The target is a GGDEF domain-containing protein from Clostridioides difficile, possibly just one domain of it: MILFKRISNPTYTDFANTDYLTGLKNRNAFEIDMNNLNNSNLKNLISIISIDLDGLKKINDKFGHQTGDLYIKQASKIIQYVINKKYIVYRIGGDEYIIILKNLSHKEINNIINNINLKIVEENSTNELKLSMSIGYAIFDEKVDVSLFDTYRRADSQMYDNKRKINKQYQ

The starting binder is a nanobody (VHH): QVQLQESGGGLVQAGGSLRLSCVASGRIFSINMVVWFRQAPGKERKFVAAIANGLSASAESVKGRFTISRDNAKNTVHLQMNSLKPEDTAVYYCHSWDVLLGEHYWGKGTQVTVSS

Backbone model:
Amino acid sequence: MILFKRISNPTYTDFANTDYLTGLKNRNAFEIDMNNLNNSNLKNLISIISIDLDGLKKINDKFGHQTGDLYIKQASKIIQYVINKKYIVYRIGGDEYIIILKNLSHKEINNIINNINLKIVEENSTNELKLSMSIGYAIFDEKVDVSLFDTYRRADSQMYDNKRKINKQYQ
Amino acid sequence: QVQLQESGGGLVQAGGSLRLSCVASGRIFSINMVVWFRQAPGKERKFVAAIANGLSASAESVKGRFTISRDNAKNTVHLQMNSLKPEDTAVYYCHSWDVLLGEHYWGKGTQVTVSS
């Protein structure tokens, strides 16, 4: 129960580890959790999904920062809906989200990503503000990763590769 | 190389039915999201329905009338279109996304025309 953390030092801890706009864990929480996992027996079970919101700068420039904040909140709600509290979701930058996964196969991770994309397509069918995400993932692989931060970098690299392919195909 | 081919389009009177099919080479549909889009002349391409590993979604304009389904044994996705209206007239496109490869595949489309 998070209540005990609030009693001992609740406001400072929540502020330091929580993204105020979305209520997700922030970059500080992500780095702490990654260090803890990297030094634990669970390291070999970890996978990472990296997500980047497409077009946030364009939305801010065209419609203002309040609209950009709504875009970020909508993305957060979609991700949290699909994850349904099973895994930890972080917002670590203006347009970047991370999900830390445990003990999942490539097929299971692909199912999660497909469910996120399905929800996006469904929401876009009724919303004026069209949401778009670029997504990549990586499973910890001791043959190429020294640490879980290497796993994160591979997930991030795949995400950017997918971003380039998507933009190319829709041009 | 993955190829998508749509079939089943045609001319039908309002209130009628059509069943569209999208066939893919290989095993792509077993792990991919598949989406039907439609494009009326001079209009932008619009979402119709999607299926991903046992879950499906439909545009509000077609809910209750269109049903998307998958036959993994034949690597085929179907769109059953009932109670067709003239506003359903469009070219219907099948789209598949392979997340592992980051690849998007499109068919050439099949024409659906609904007359009064």

The site lies on target helices, mainly along residues 107–125 and 158–169. Numbering is sequential along each chain and follows no antibody scheme. Every binder residue named here is numbered 104 or lower, and every target residue 106 or higher.

At the start, the binder's CDR1 and CDR2 loops lie against the target's Asn111, Asn114, Asn117, Leu118 and Glu122, and framework Phe47 meets Val121 and Ser125. CDR3 reaches across Ile113, Tyr137 and Lys165. All structures and effects on binding are computational calls, with nothing measured. Each step mutates the template, the best design so far, and is judged against it.

Is N32V with A50I a predicted upgrade?

Result: No, a large downgrade. The binder's Asn32 only grazes the target's Asn114, and Ala50 only grazes Leu118. With both mutated, the model cannot place the binder reliably. Branched isoleucine may crowd the helix, but either mutation could be responsible.

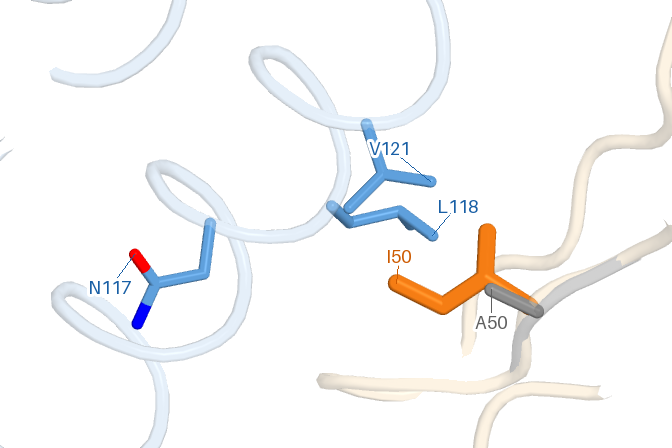
A50I, laid onto the template's pose near Asn117, Leu118 and Val121, with the old side chain gray, the new one orange and target residues blue. Only one of the repeated predictions is pictured each time, with dashes for its possible hydrogen bonds; the text follows the consensus of the predictions, so the two can differ.

Would swapping the template for the L100V, L101R variant improve predicted binding?

Result: Yes, an improvement, and this becomes the template. The binder's Val100 rests against the target's Tyr137 as leucine did, and Arg101 keeps the backbone hydrogen bond to Lys165. These unchanged contacts do not explain the gain, and neither mutation can be credited alone.

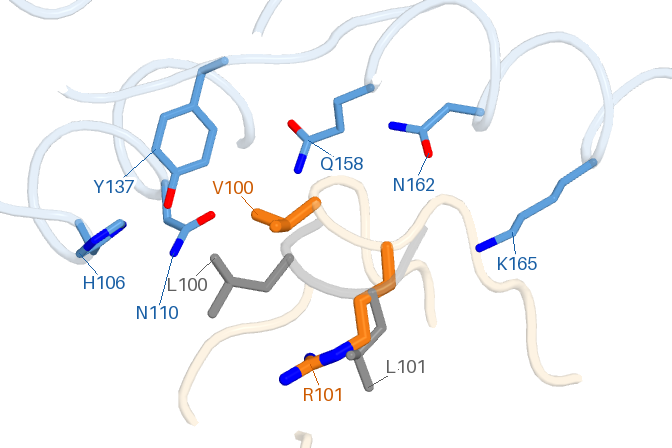
L100V and L101R with the target's His106, Asn110, Tyr137, Gln158, Asn162 and Lys165.

True or false: N53Y with V99I would boost predicted affinity.

Result: False; it goes down. The binder's Tyr53 still touches the target's Asn111 but trades the hydrogen bond there for a backbone bond to Asn115. Ile99 keeps valine's contact with Ile113 and adds Asn114, but loses the backbone bond to Asn162. Ala50 and Leu55 also settle against the helix, so the added packing seems not to repay the lost polar contacts.

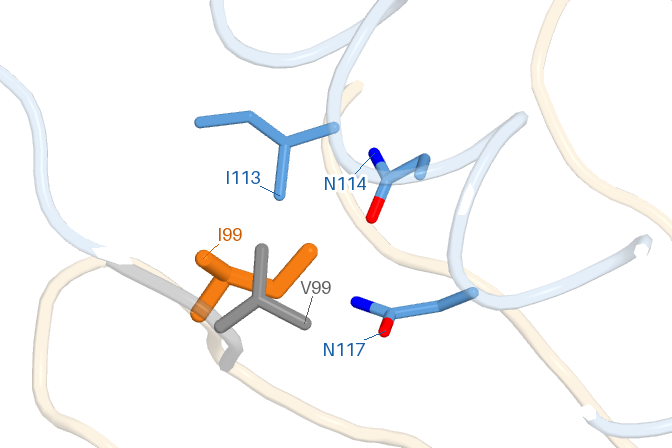
V99I with the target's Ile113, Asn114 and Asn117.

Is I31D an upgrade in the model?

Result: No, more of a sidegrade. The binder's Ile31 hardly reaches the target's Asn114, whereas Asp31 forms a salt bridge with Lys107 and backbone hydrogen bonds to Asn110 and Asn114. Val100 gains contact with Asn110, but Asn53 loses its bond to Asn111, which may offset the gains. The template stays.

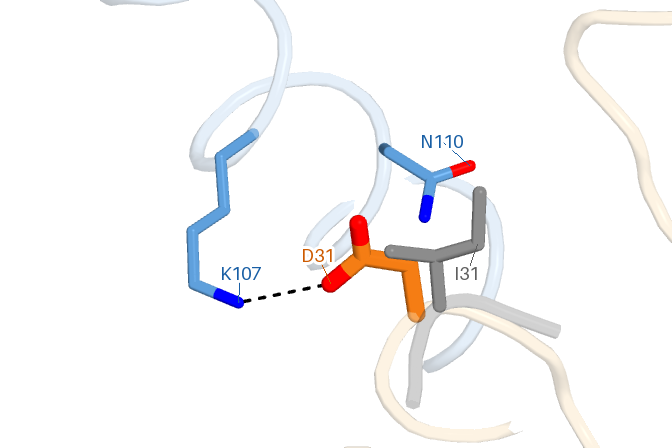
I31D with the target's Lys107 and Asn110.

Would moving to S56A with H104G improve the predicted hit against the target?

Result: No, a setback. The binder's Ser56 and His104 brush the target's Leu118 and Ile166 respectively, and their smaller replacements hold no lasting contact. Trp97 also shifts from Asn117 to Ile166. Glycine may loosen CDR3, though its effect cannot be separated from that of S56A.

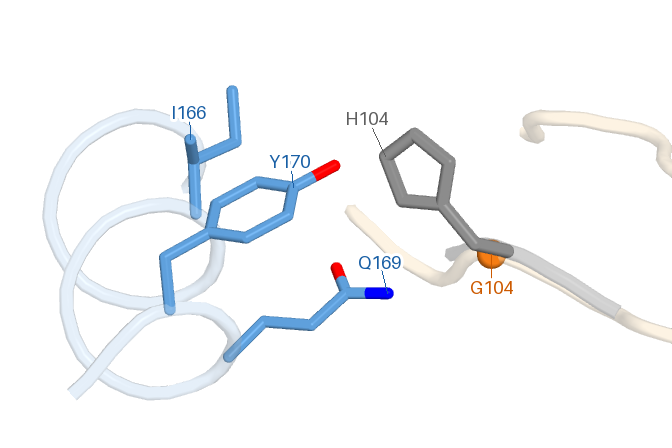
H104G with the target's Ile166, Gln169 and Tyr170.

True or false: R101Y with G102E would raise computed affinity.

Result: False; it falls sharply. In the template, the binder's Arg101 and Gly102 hydrogen-bond through their backbones to the target's Lys165 and Asn162. The variant has no dependable docking position. Glycine permits tight turns and close approach, so glutamate may disturb this stretch of loop.

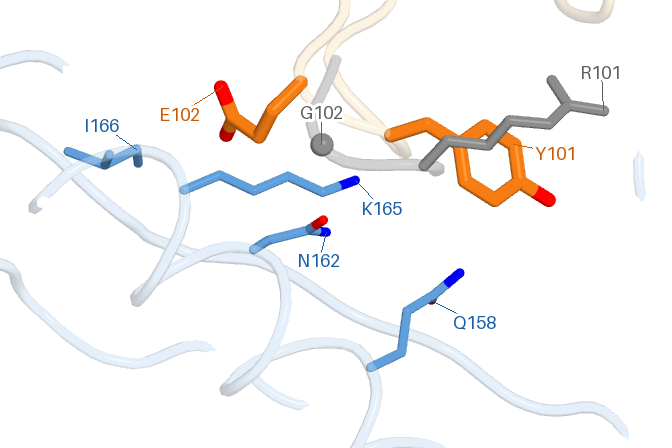
G102E and R101Y with the target's Gln158, Asn162, Lys165 and Ile166.

Is V99M with V100I a predicted upgrade?

Result: No, a steep downgrade. The binder's Val99 lies against the target's Ile113 and bonds through its backbone to Asn162, while Val100 meets Tyr137. Enlarging both leaves no trustworthy pose. Since the starting design accommodates leucine at 100, the long methionine at 99 is the likelier problem.

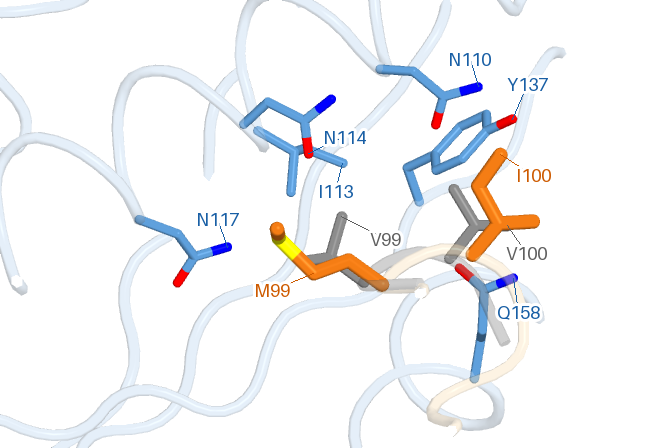
V99M and V100I with the target's Asn110, Ile113, Asn114, Asn117, Tyr137 and Gln158.

Would replacing the template with the A59V, G102L variant improve modelled binding?

Result: No, a major setback. The binder's Ala59 only skims the target's Ser125, while Gly102 supplies the backbone bond to Asn162. The variant cannot be placed with confidence. Both a charged and a hydrophobic replacement for Gly102 have now fared this way, suggesting little room for a side chain, although each came with another mutation.

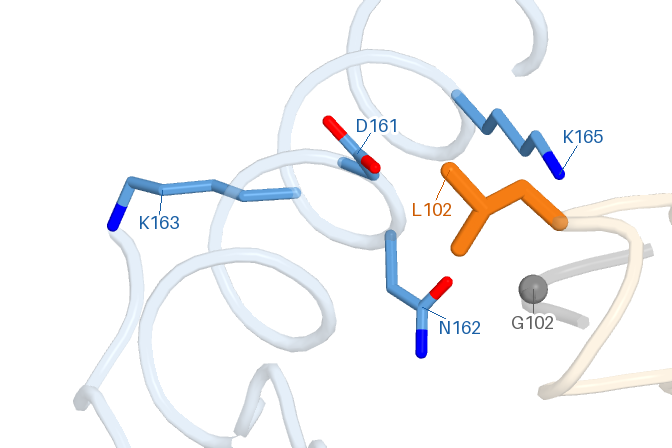
G102L, laid onto the template's pose near the target's Asp161, Asn162, Lys163 and Lys165.

True or false: N32D would strengthen predicted binding.

Result: False; it weakens. The binder's Asn32 lightly touches the target's Asn114, and Asp32 makes no consistent contact. So faint a contact hardly explains the loss. Asparagine may help shape CDR1 in a way that the similarly sized but charged aspartate cannot.

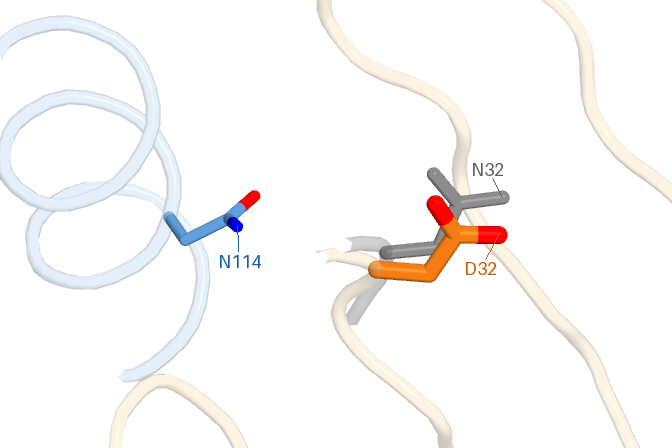
N32D with the target's Asn114.

Is N32Q with R101Y an upgrade by prediction?

Result: No, a downgrade. The binder's Gln32 grazes the target's Asn114 as asparagine did, and Tyr101 keeps the backbone bond to Lys165, so the contacts leave the drop unexplained. Tyr101 is at least compatible with a bound pose, which points toward G102E as the main cause of the earlier collapse.

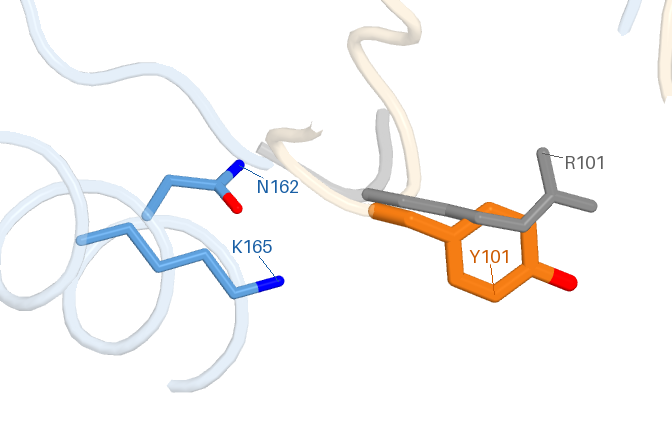
R101Y with the target's Asn162 and Lys165.

Would trading the template for A50V with V99Y improve the computed interaction?

Result: No, a severe setback. The binder's Ala50 sits just within reach of the target's Leu118 and Val121, and Val99 contacts Ile113 and Asn162. No reliable complex emerges with the larger pair. This fits the idea that space is tight at both positions, without showing which matters more.

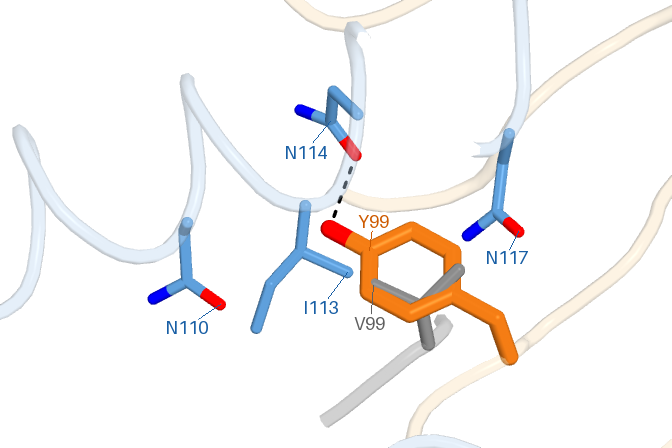
V99Y with the target's Asn110, Ile113, Asn114 and Asn117.

True or false: I51H with H104I would boost expected affinity.

Result: False; it drops. The binder's His51 brushes the target's Leu118 just as isoleucine did. Ile104 leans on Gln169, where histidine only grazed Ile166. Meanwhile Asn53 loses its hydrogen bond to Asn111. Isoleucine points into the core at 51 in many nanobodies, so histidine there may unsettle CDR2.

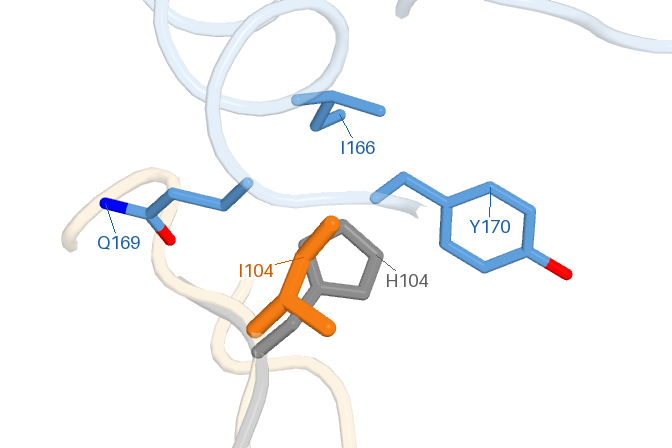
H104I with the target's Ile166, Gln169 and Tyr170.

Is N53S a predicted upgrade?

Result: No, a sidegrade, and the template stays. The binder's Ser53 preserves asparagine's contact and hydrogen bond with the target's Asn111 and adds a backbone bond to Asn115. Met33, Ala50 and Leu55 gain contacts with Asn114, Leu118 and Asn115 respectively, to no net benefit. Either small polar residue appears adequate here.

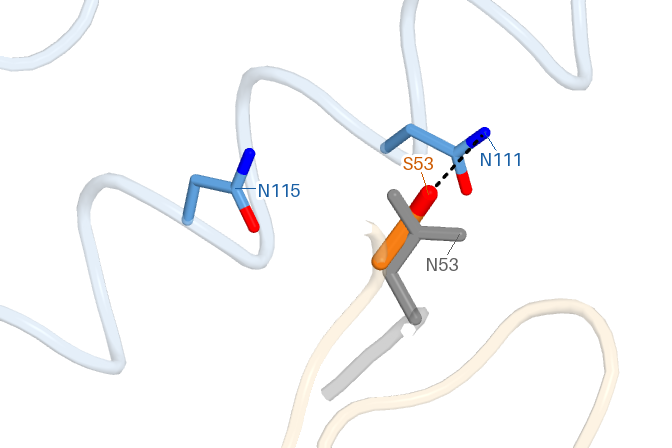
N53S with the target's Asn111 and Asn115.

Would switching to the I31D, V99S variant improve predicted binding?

Result: Yes, an improvement, and both mutations enter the template. The binder's Ser99 gives up valine's contacts with the target's Ile113 and Asn162 and hydrogen-bonds to Asn110 and Asn114. Asp31 replaces a glancing contact with backbone bonds to those same asparagines. Val100 gains contact with Asn110, and Asn53 loses a bond to Asn111.

Since I31D alone was level, V99S appears to make the difference, at least alongside Asp31. A small hydroxyl plausibly suits these target amides better than the bulkier isoleucine, methionine or tyrosine.

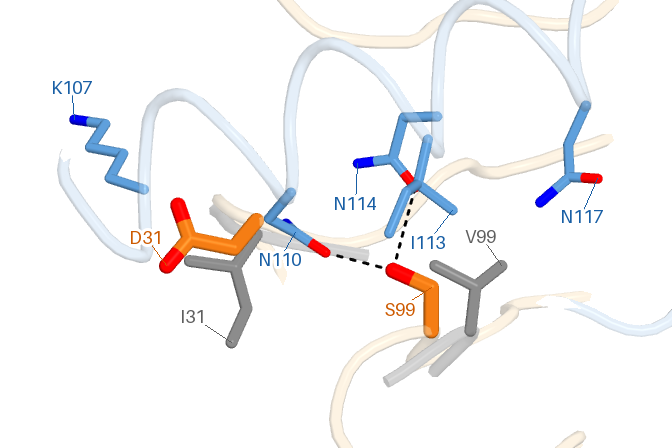
V99S and I31D with the target's Lys107, Asn110, Ile113, Asn114 and Asn117.

True or false: S56T would increase modelled affinity.

Result: False; it stays level, and serine is kept. Serine and threonine at binder position 56 both only skim the target's Leu118. The extra methyl group seems to find nothing useful at this edge of the interface.

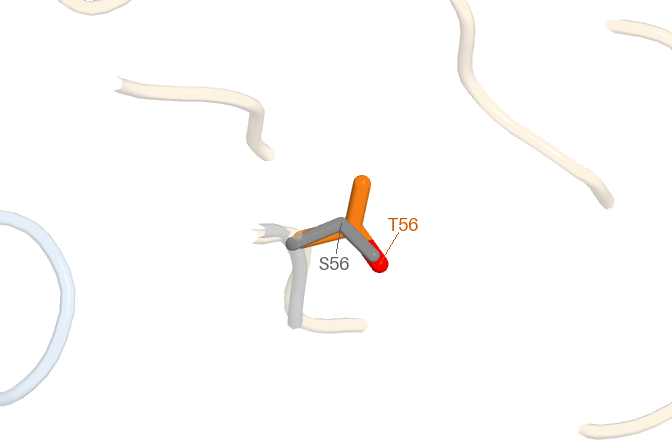
S56T, with no target residue close enough to be drawn.

Is D31N an upgrade in the predictions?

Result: No, another sidegrade, so aspartate remains. The binder's Asn31 makes the same backbone bonds to the target's Asn110 and Asn114, though Ser99 loses its bond to Asn110. The negative charge appears dispensable, as one would expect of contacts made through the backbone.

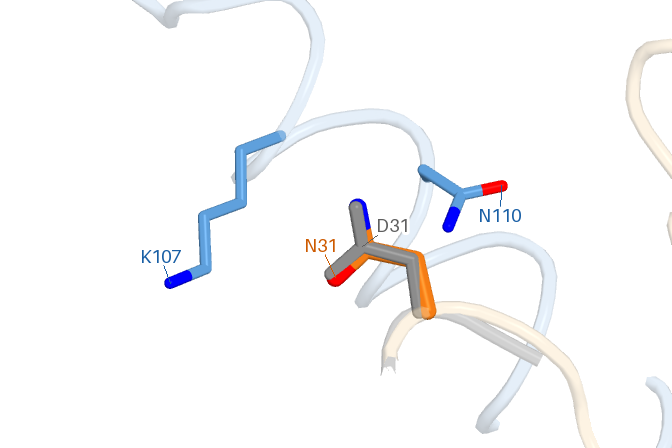
D31N with the target's Lys107 and Asn110.

Would swapping the template for the M33L variant improve the predicted hit?

Result: Yes, an improvement, and it becomes the template. The binder's Leu33 keeps methionine's contacts with the target's Asn117 and Leu118 and adds Asn114. Phe47 gains contact with Glu122, Ala50 with Leu118, and Leu55 with Asn115. Asn53 loses hydrogen bonds to Asn115 and the Asn111 backbone, and Ser99 loses its bond to Asn110. Compact, branched leucine may seat the binder more snugly on the helix, outweighing those losses.

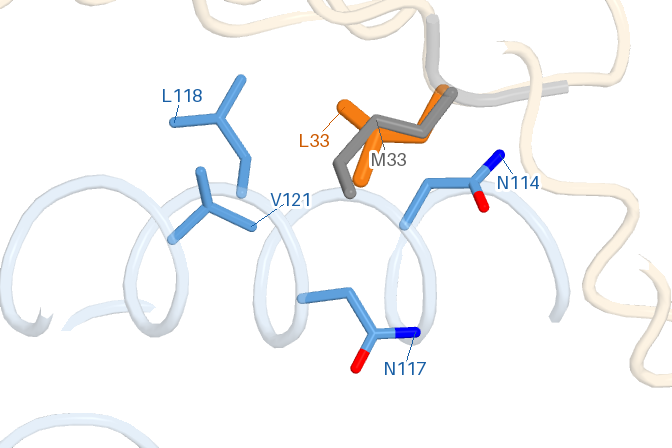
M33L with the target's Asn114, Asn117, Leu118 and Val121.

True or false: S30W with A50S would boost predicted affinity.

Result: False; it falls steeply. Neither serine nor tryptophan at binder position 30 holds a stable target contact, and Ser50 touches the target's Leu118 as alanine did. The contacts do not account for the loss. A hydroxyl may sit poorly against leucine, or tryptophan may distort CDR1.

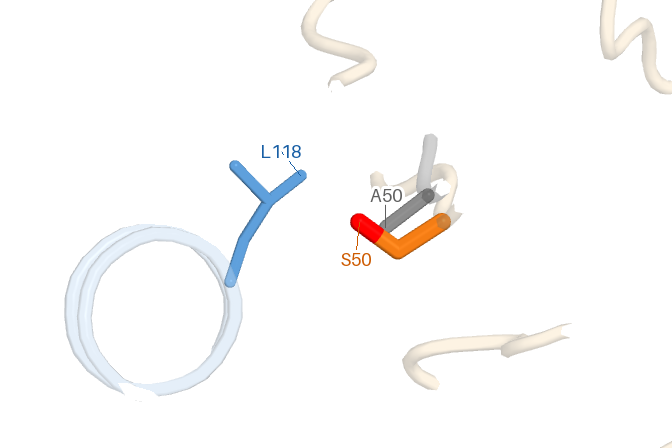
A50S with the target's Leu118.

The best design overall carries I31D, M33L, V99S, L100V and L101R, has a confidently modelled interface, and is predicted to bind far better than the start: QVQLQESGGGLVQAGGSLRLSCVASGRIFSDNLVVWFRQAPGKERKFVAAIANGLSASAESVKGRFTISRDNAKNTVHLQMNSLKPEDTAVYYCHSWDSVRGEHYWGKGTQVTVSS

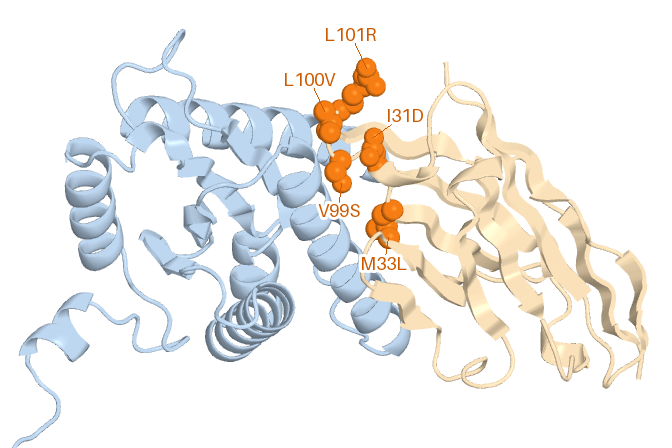
The whole final complex, with the target pale blue, the binder pale orange and side chains that differ from the start as orange spheres.

What does this target want from a binder?

The predictions favor a close fit along the target helix from Asn110 to Ser125. Around the target's Leu118 and Val121, the binder presents mostly nonpolar side chains: Leu33, preferred over methionine, together with Phe47, Ala50 and Leu55. Ala52, Ala57 and Trp97 extend that surface over Asn114, Glu122 and Asn117.

At the asparagine-rich end, the predictions favor small polar residues. The binder's Ser99 hydrogen-bonds to the target's Asn114, aspartate or asparagine serves at 31, and asparagine or serine at 53. Val100 and Arg101 are favored as a pair, with the backbone of 101 holding the target's Lys165.

The predictions argue against enlarging binder position 99 or replacing Ala50, Gly102 or His104, though all that evidence comes from paired mutations. Asn32 is also best left alone, despite its faint contact. Extra contacts, even a salt bridge, do not by themselves guarantee better predicted binding.